Interviewer: The target is a DUF4377 domain-containing protein from Alistipes indistinctus: MNPRKLILIFGAIILFCSCKKDENDKVIFYTVASEKVYRYGAFGEVPYYVVKEKNDNDWKVLRNDIQGFFDYERGYEYRVAVAKIHVKEPMQDASPIEYHLLYIISKTLKDSENLPPIRWENP

The starting design is a 94-residue minibinder: SDEREELIEAGREEVRRRAPDMGDPDAERLFDDFFDKLERAKNADEVVAAALEFQKKAEEVAETSKNPEKFQKIFLKFQRFIKALAFLMLSEEQ

Computed backbone of the complex, before any changes:
Amino acid sequence: MNPRKLILIFGAIILFCSCKKDENDKVIFYTVASEKVYRYGAFGEVPYYVVKEKNDNDWKVLRNDIQGFFDYERGYEYRVAVAKIHVKEPMQDASPIEYHLLYIISKTLKDSENLPPIRWENP
Amino acid sequence: SDEREELIEAGREEVRRRAPDMGDPDAERLFDDFFDKLERAKNADEVVAAALEFQKKAEEVAETSKNPEKFQKIFLKFQRFIKALAFLMLSEEQ
């Protein structure tokens, strides 16, 4: 394997750390529920992650996507580190806040309890 | 912080899960040294310094490895870990 690929990988990390600009950007540790919930959006039914933080007793619906969470699987409860990023120049009609998956701390086969309704009946 | 300790332990656990795939005592020593430095890091600058040193040593180990593909898989996952820890340390300095 070409060792130059290792240089490129870690180089991107260093550039990311050096270019952090917004003091309000932060890392949030979420427990992510084993199921998404579905709510109506502008273009039909939209799936949302369901999350809670360390001291939360109740699940909450995250109204933003967690970008980069391509490997999310229903039936598993996750512990993750997520970057909450404030976008200075959002595209038209885009949210000024983005959530980016940083790291999956754990993935446990578990059915989350006391979730919000998976779907609302008769919106 | 509890979050920093949680993240560092998750990184060590990832290496433990991958250790049979590495099959290289030099690589295991490299990771042990790295995590020891991360546990002692006081700020994001020290995390970045440890990551740069780790990268240099990892390139040397990869050049002599009999299983460089396995090293690359572990390093790719470790890229995300290092990024998460560095960002956490920056946010805690604020």

How does it sit?

Designer: The binder's first helix lies against target strand residues Phe29, Tyr103 and Ile105. Its third helix meets the target's N-terminal helical region, and its fourth spans both surfaces. All structures and outcomes here are predictions, untested by experiment.

Interviewer: The first round changes the binder with Leu38Ile. What happens?

Designer: Leu38, in the second helix, has no steady target contact. The substitution ranks better and is kept. Isoleucine makes no steady contact either, so the interface doesn't explain the gain.

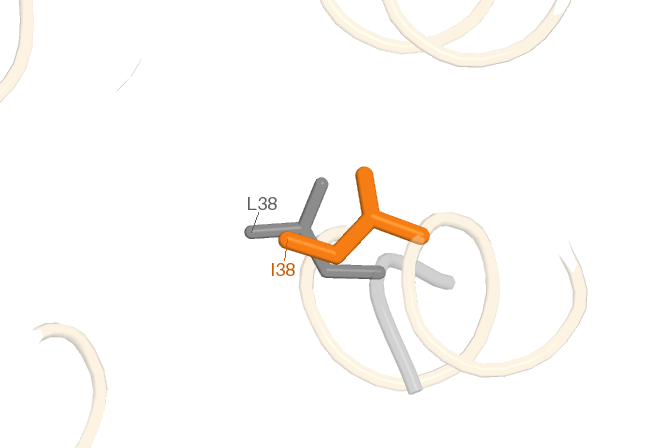
Leu38Ile, with the old side chain gray and the new one orange; target residues, blue in close-ups, are too distant to appear. Throughout, dashed lines are the polar contacts of just the one model drawn; the discussion ignores those that don't recur across predictions.

Interviewer: What about adding Glu14Asp and Lys77Asn?

Designer: These residues, in the first and fourth helices, only graze target Tyr103. Computed binding goes up, and both substitutions carry forward. The shorter side chains still just brush Tyr103, leaving the cause unclear.

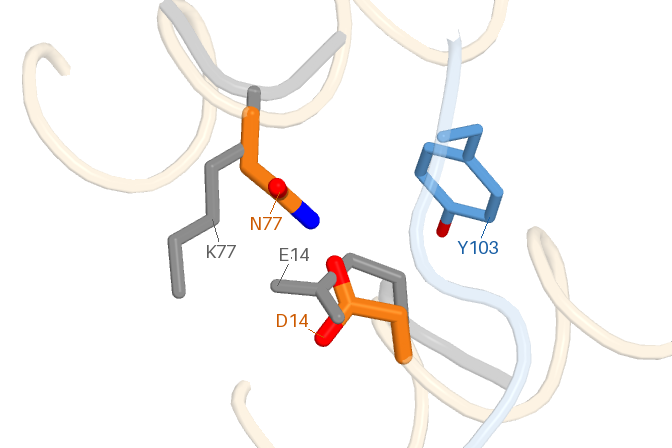
Glu14Asp and Lys77Asn beside target Tyr103.

Interviewer: And Val48Ile with Arg80Leu?

Designer: Val48, in the third helix, rests on target Ile13, while Arg80, in the fourth, skims target Leu102 and Tyr103. The pair ranks worse than the best design so far and is dropped. Ile48 moves to target Ile14, and Leu80 remains peripheral. Removing an exposed charge without burying the replacement may be unfavorable.

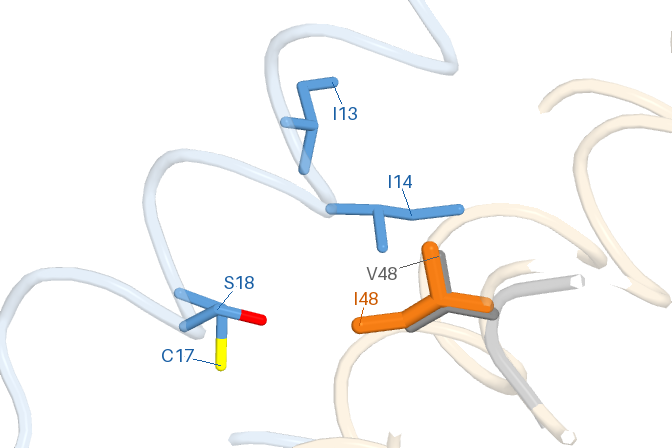
Val48Ile with target Ile13, Ile14, Cys17 and Ser18.

Interviewer: How do Glu59Met and Ser91Asp fare?

Designer: Glu59, in the third helix, touches target Leu6, and Ser91, late in the fourth, touches target Lys26. The modelled interaction gets stronger, making this the best design so far. The pose shifts, and Met59 lies against target Ile7 and Leu8. Asp91 forms a salt bridge with target Lys21, contacts Lys26 and Val27, and hydrogen-bonds to Val27's backbone. Binder Gln55 also gains a hydrogen bond to target Gly11's backbone, and binder Glu63 pairs with target Arg4. A nonpolar residue on a greasy helix and an acid among lysines both make sense, though their contributions can't be separated.

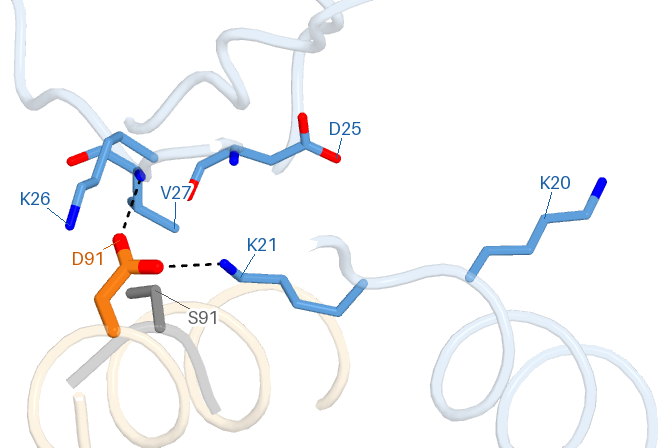
Ser91Asp with target Lys20, Lys21, Asp25, Lys26 and Val27.

Interviewer: What comes of Leu7Val and Ala84Phe?

Designer: Leu7, in the first helix, sits against target Phe29 and Tyr103; Ala84, in the fourth, meets target Leu102. This version falls far behind in the prediction and is discarded. Val7 leaves those rings for target Ile105, while Phe84 reaches them. The bulky newcomer may crowd the patch, or valine may be too short.

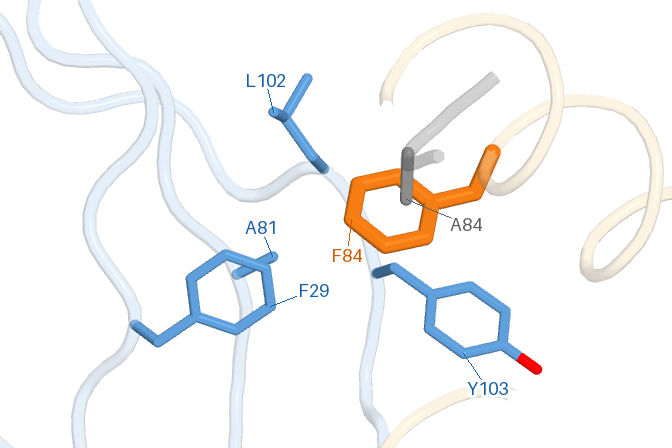
Ala84Phe with target Phe29, Ala81, Leu102 and Tyr103.

Interviewer: Suppose we take Glu3Asp and Met59Leu?

Designer: Glu3, in the first helix, leans on target Phe29, and Met59 on target Ile7 and Leu8. The ranking hardly moves, so neither is adopted. Asp3 retains Phe29, and Leu59 meets target Arg4 and Ile7. Preserving each residue's chemical character seems sufficient.

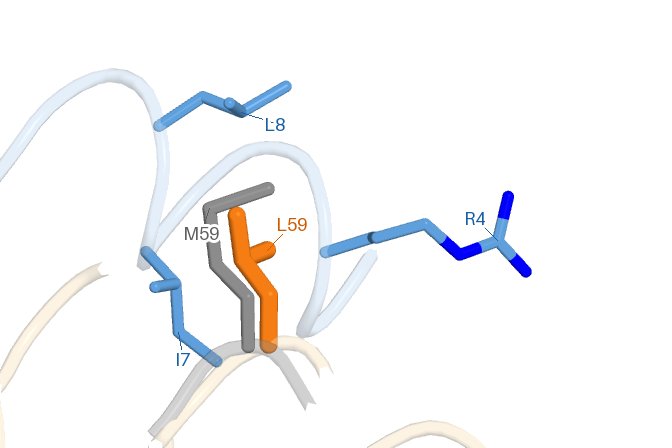
Met59Leu with target Arg4, Ile7 and Leu8.

Interviewer: And Met59Lys together with Arg80Leu?

Designer: Met59 covers target Ile7 and Leu8, while Arg80 only skirts target Leu102 and Tyr103. The combination is predicted to impair binding and is set aside. Lys59 touches target Ile7 and Phe10, Leu80 stays marginal, and binder Glu63 loses target Arg4. A positive charge may suit this greasy, arginine-flanked spot poorly, but Arg80Leu is also suspect, having appeared in an earlier setback.

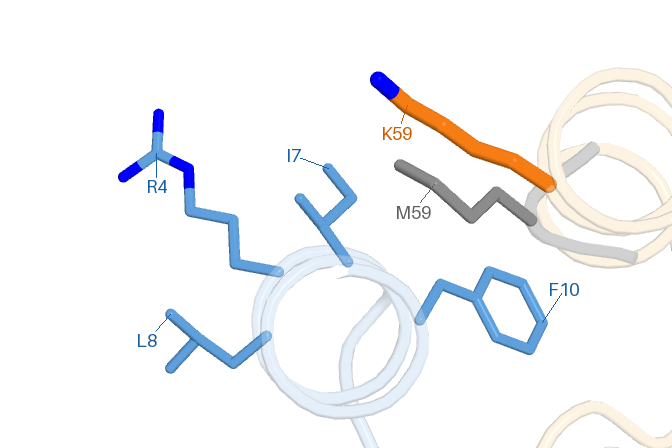
Met59Lys with target Arg4, Ile7, Leu8 and Phe10.

Interviewer: What do Asp14Glu and Leu88Phe do?

Designer: Asp14 brushes target Tyr103, and Leu88, in the fourth helix, nestles against target Val27 and Phe29. Computed binding is about level, and the best design so far stands. Both replacements keep the same partners, suggesting that the ring is tolerated without adding much.

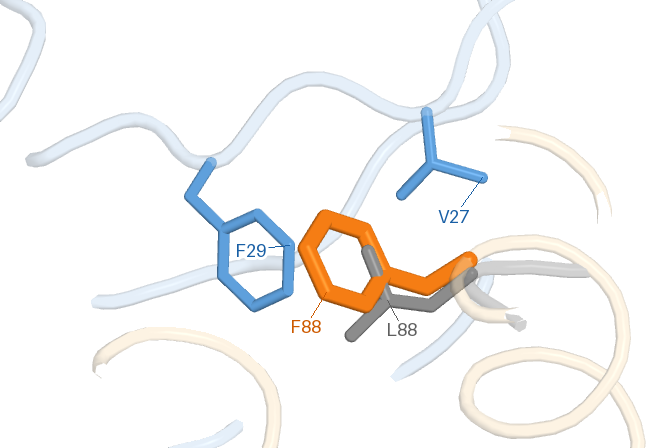
Leu88Phe with target Val27 and Phe29.

Interviewer: How about Leu7Ile with Gln94Thr?

Designer: Leu7 contacts target Phe29 and Tyr103, and the terminal Gln94 hydrogen-bonds to target Glu23's backbone. The modelled interaction gets weaker, so both originals stay. Ile7 keeps the aromatic partners, but Thr94 has no steady contact. Threonine may lack the reach, though isoleucine's different branching could also matter.

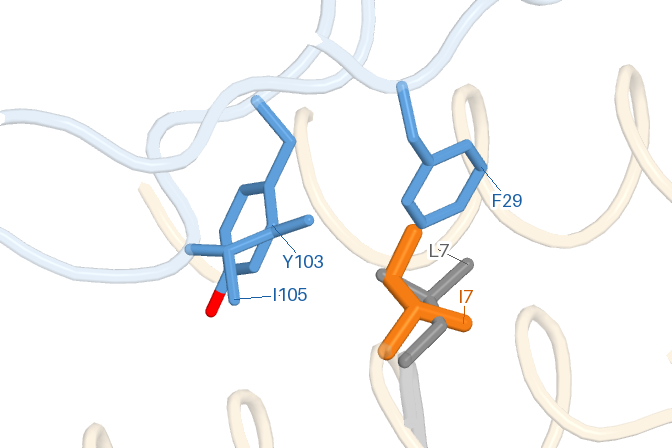
Leu7Ile with target Phe29, Tyr103 and Ile105.

Interviewer: What does Asp2Glu do alone?

Designer: Asp2, in the first helix, forms a salt bridge with target Lys54. The variant ranks about the same and isn't retained. Glu2 preserves the bridge despite a shift in pose, so charge probably matters more than length.

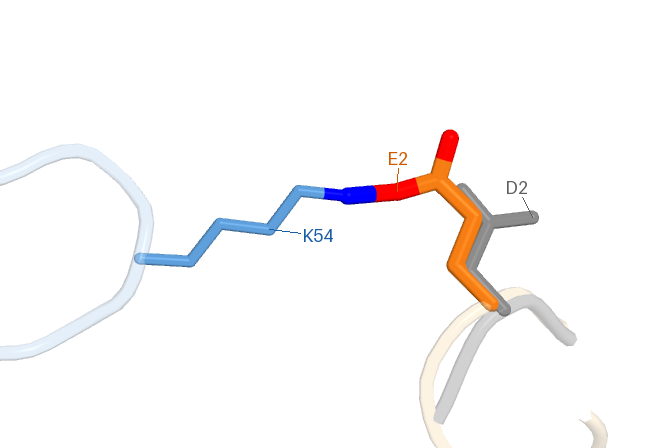
Asp2Glu with target Lys54.

Interviewer: And Glu6Tyr plus Gln94Lys?

Designer: Glu6, in the first helix, touches target Phe29 and Ile105 and forms a salt bridge with target Arg79. Gln94 holds target Glu23's backbone. Computed binding goes down sharply, and the pair is rejected. Tyr6 keeps the nonpolar contacts but loses Arg79, and binder Asp2 loses its bridge to target Lys54. Lys94 still hydrogen-bonds to the target backbone, at Glu23 and Asp25, so the broken charge pairs are the likelier cause.

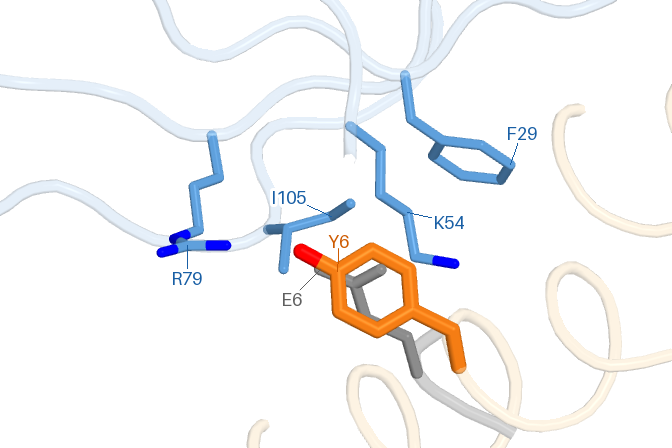
Glu6Tyr with target Phe29, Lys54, Arg79 and Ile105.

Interviewer: Where do Pro68Leu and Phe87Tyr leave things?

Designer: Both are in the fourth helix, with Pro68 against target Pro3 and Phe87 against target Cys17, Lys21 and Leu102. The prediction is essentially unchanged, and neither carries forward. Leu68 has no steady contact, while Tyr87 keeps Lys21 and Leu102. The Pro3 contact seems dispensable, and either ring appears to serve at 87.

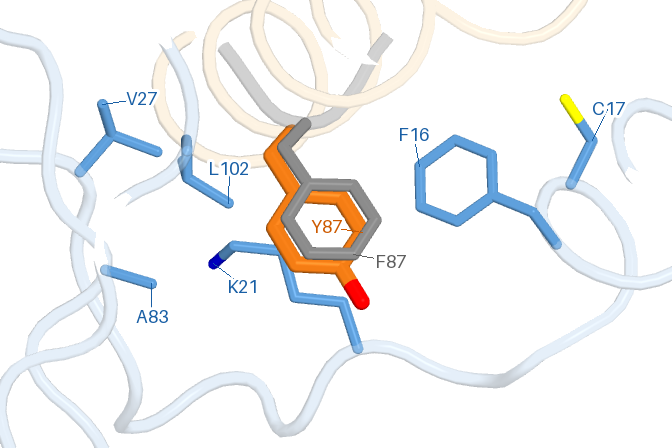
Phe87Tyr with target Phe16, Cys17, Lys21, Val27, Ala83 and Leu102.

Interviewer: What about Ala10Gly?

Designer: Ala10, in the first helix, touches target Ile105. The result is roughly a tie, so alanine stays. Gly10 only grazes target Tyr103 and Ile105, but binder Leu7 picks up Ile105, perhaps compensating.

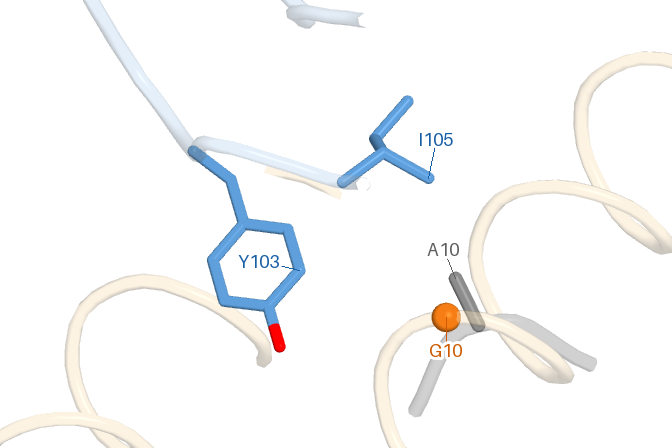
Ala10Gly with target Tyr103 and Ile105.

Interviewer: And Phe54Tyr with Ile82Asp?

Designer: Phe54, in the third helix, lightly touches target Phe10, as Ile82, in the fourth, does target Ile14. This design comes out behind in the prediction and is dropped. Tyr54 has no steady contact, and Asp82 just reaches target Ile13. Added polarity, particularly a charge, may be costly beside this hydrophobic helix.

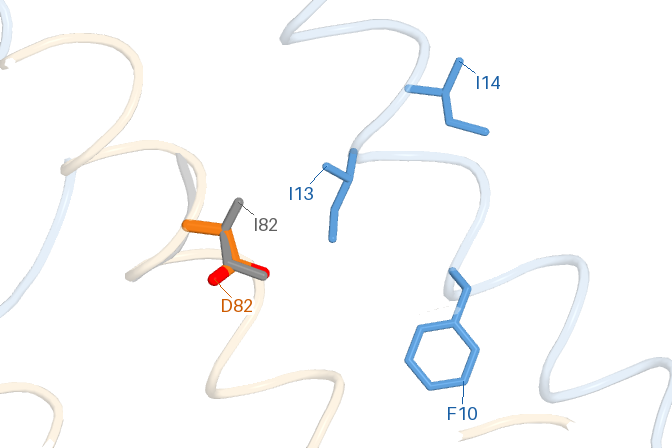
Ile82Asp with target Phe10, Ile13 and Ile14.

Interviewer: How does Glu3Phe compare?

Designer: Glu3 lies on target Phe29. The substitution ranks worse, so glutamate remains. Phe3 touches target Phe29 and Lys54, while binder Met59 loses target Ile7. Since aspartate is tolerated here, an acid probably suits the nearby target Lys54 and Arg79 better than a ring does.

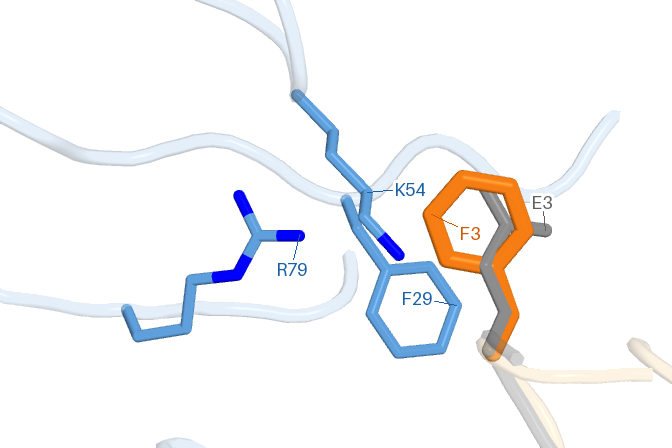
Glu3Phe with target Phe29, Lys54 and Arg79.

Interviewer: What happens with Leu7Phe and Leu76Met?

Designer: Leu7 rests on target Phe29 and Tyr103; Leu76, in the fourth helix, skims target Leu6. The modelled interaction gets much weaker, and neither is kept. Phe7 trades Phe29 for target Ala81, binder Glu6 also loses Phe29, and Met76 has no steady contact. Leucine's shape may fit best at 7, although every replacement there comes with another substitution.

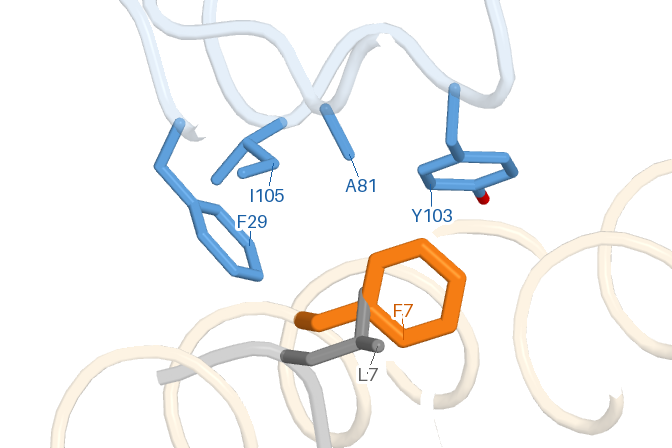
Leu7Phe with target Phe29, Ala81, Tyr103 and Ile105.

Interviewer: And Glu63Lys with Ile82Ala?

Designer: Glu63, in the third helix, pairs with target Arg4, and Ile82 grazes target Ile14. Computed binding holds about steady, and the pair isn't adopted. Neither replacement makes steady contact, which suggests the Arg4 bridge is optional and position 82 needs little bulk.

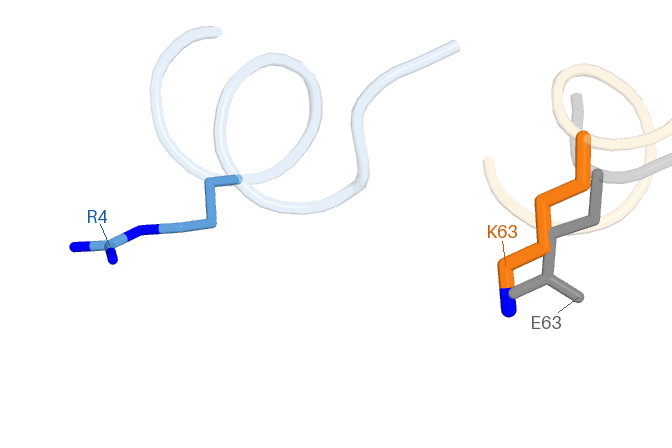
Glu63Lys with target Arg4.

Interviewer: Which design is best overall?

Designer: The one combining Glu14Asp, Leu38Ile, Glu59Met, Lys77Asn and Ser91Asp. It ranks far better than the start, with a confidently predicted interface.

Its sequence is: SDEREELIEAGREDVRRRAPDMGDPDAERLFDDFFDKIERAKNADEVVAAALEFQKKAMEVAETSKNPEKFQKIFLNFQRFIKALAFLMLDEEQ

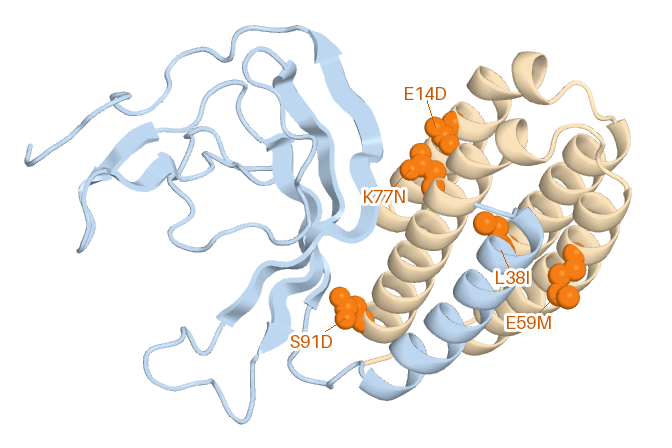
The final complex, with the target pale blue, the binder pale orange and the substituted side chains as orange spheres.

Interviewer: So what does this target want from a binder?

Designer: The predictions favor a nonpolar center edged with acids. Binder Leu7, Ala84, an aromatic at 87, and leucine or phenylalanine at 88 cover the target's strand surface. Methionine or leucine at 59 suits its hydrophobic helix. Acids at binder positions 2, 3 and 6 sit near target Lys54 and Arg79, Asp91 pairs with target Lys21, and Gln94 reaches the target backbone.

The clearest thing to avoid is phenylalanine at binder position 3. Paired substitutions also argue, less directly, against replacing Glu6 or Leu7, enlarging Ala84, introducing charge at 59 or 82, and putting leucine at 80.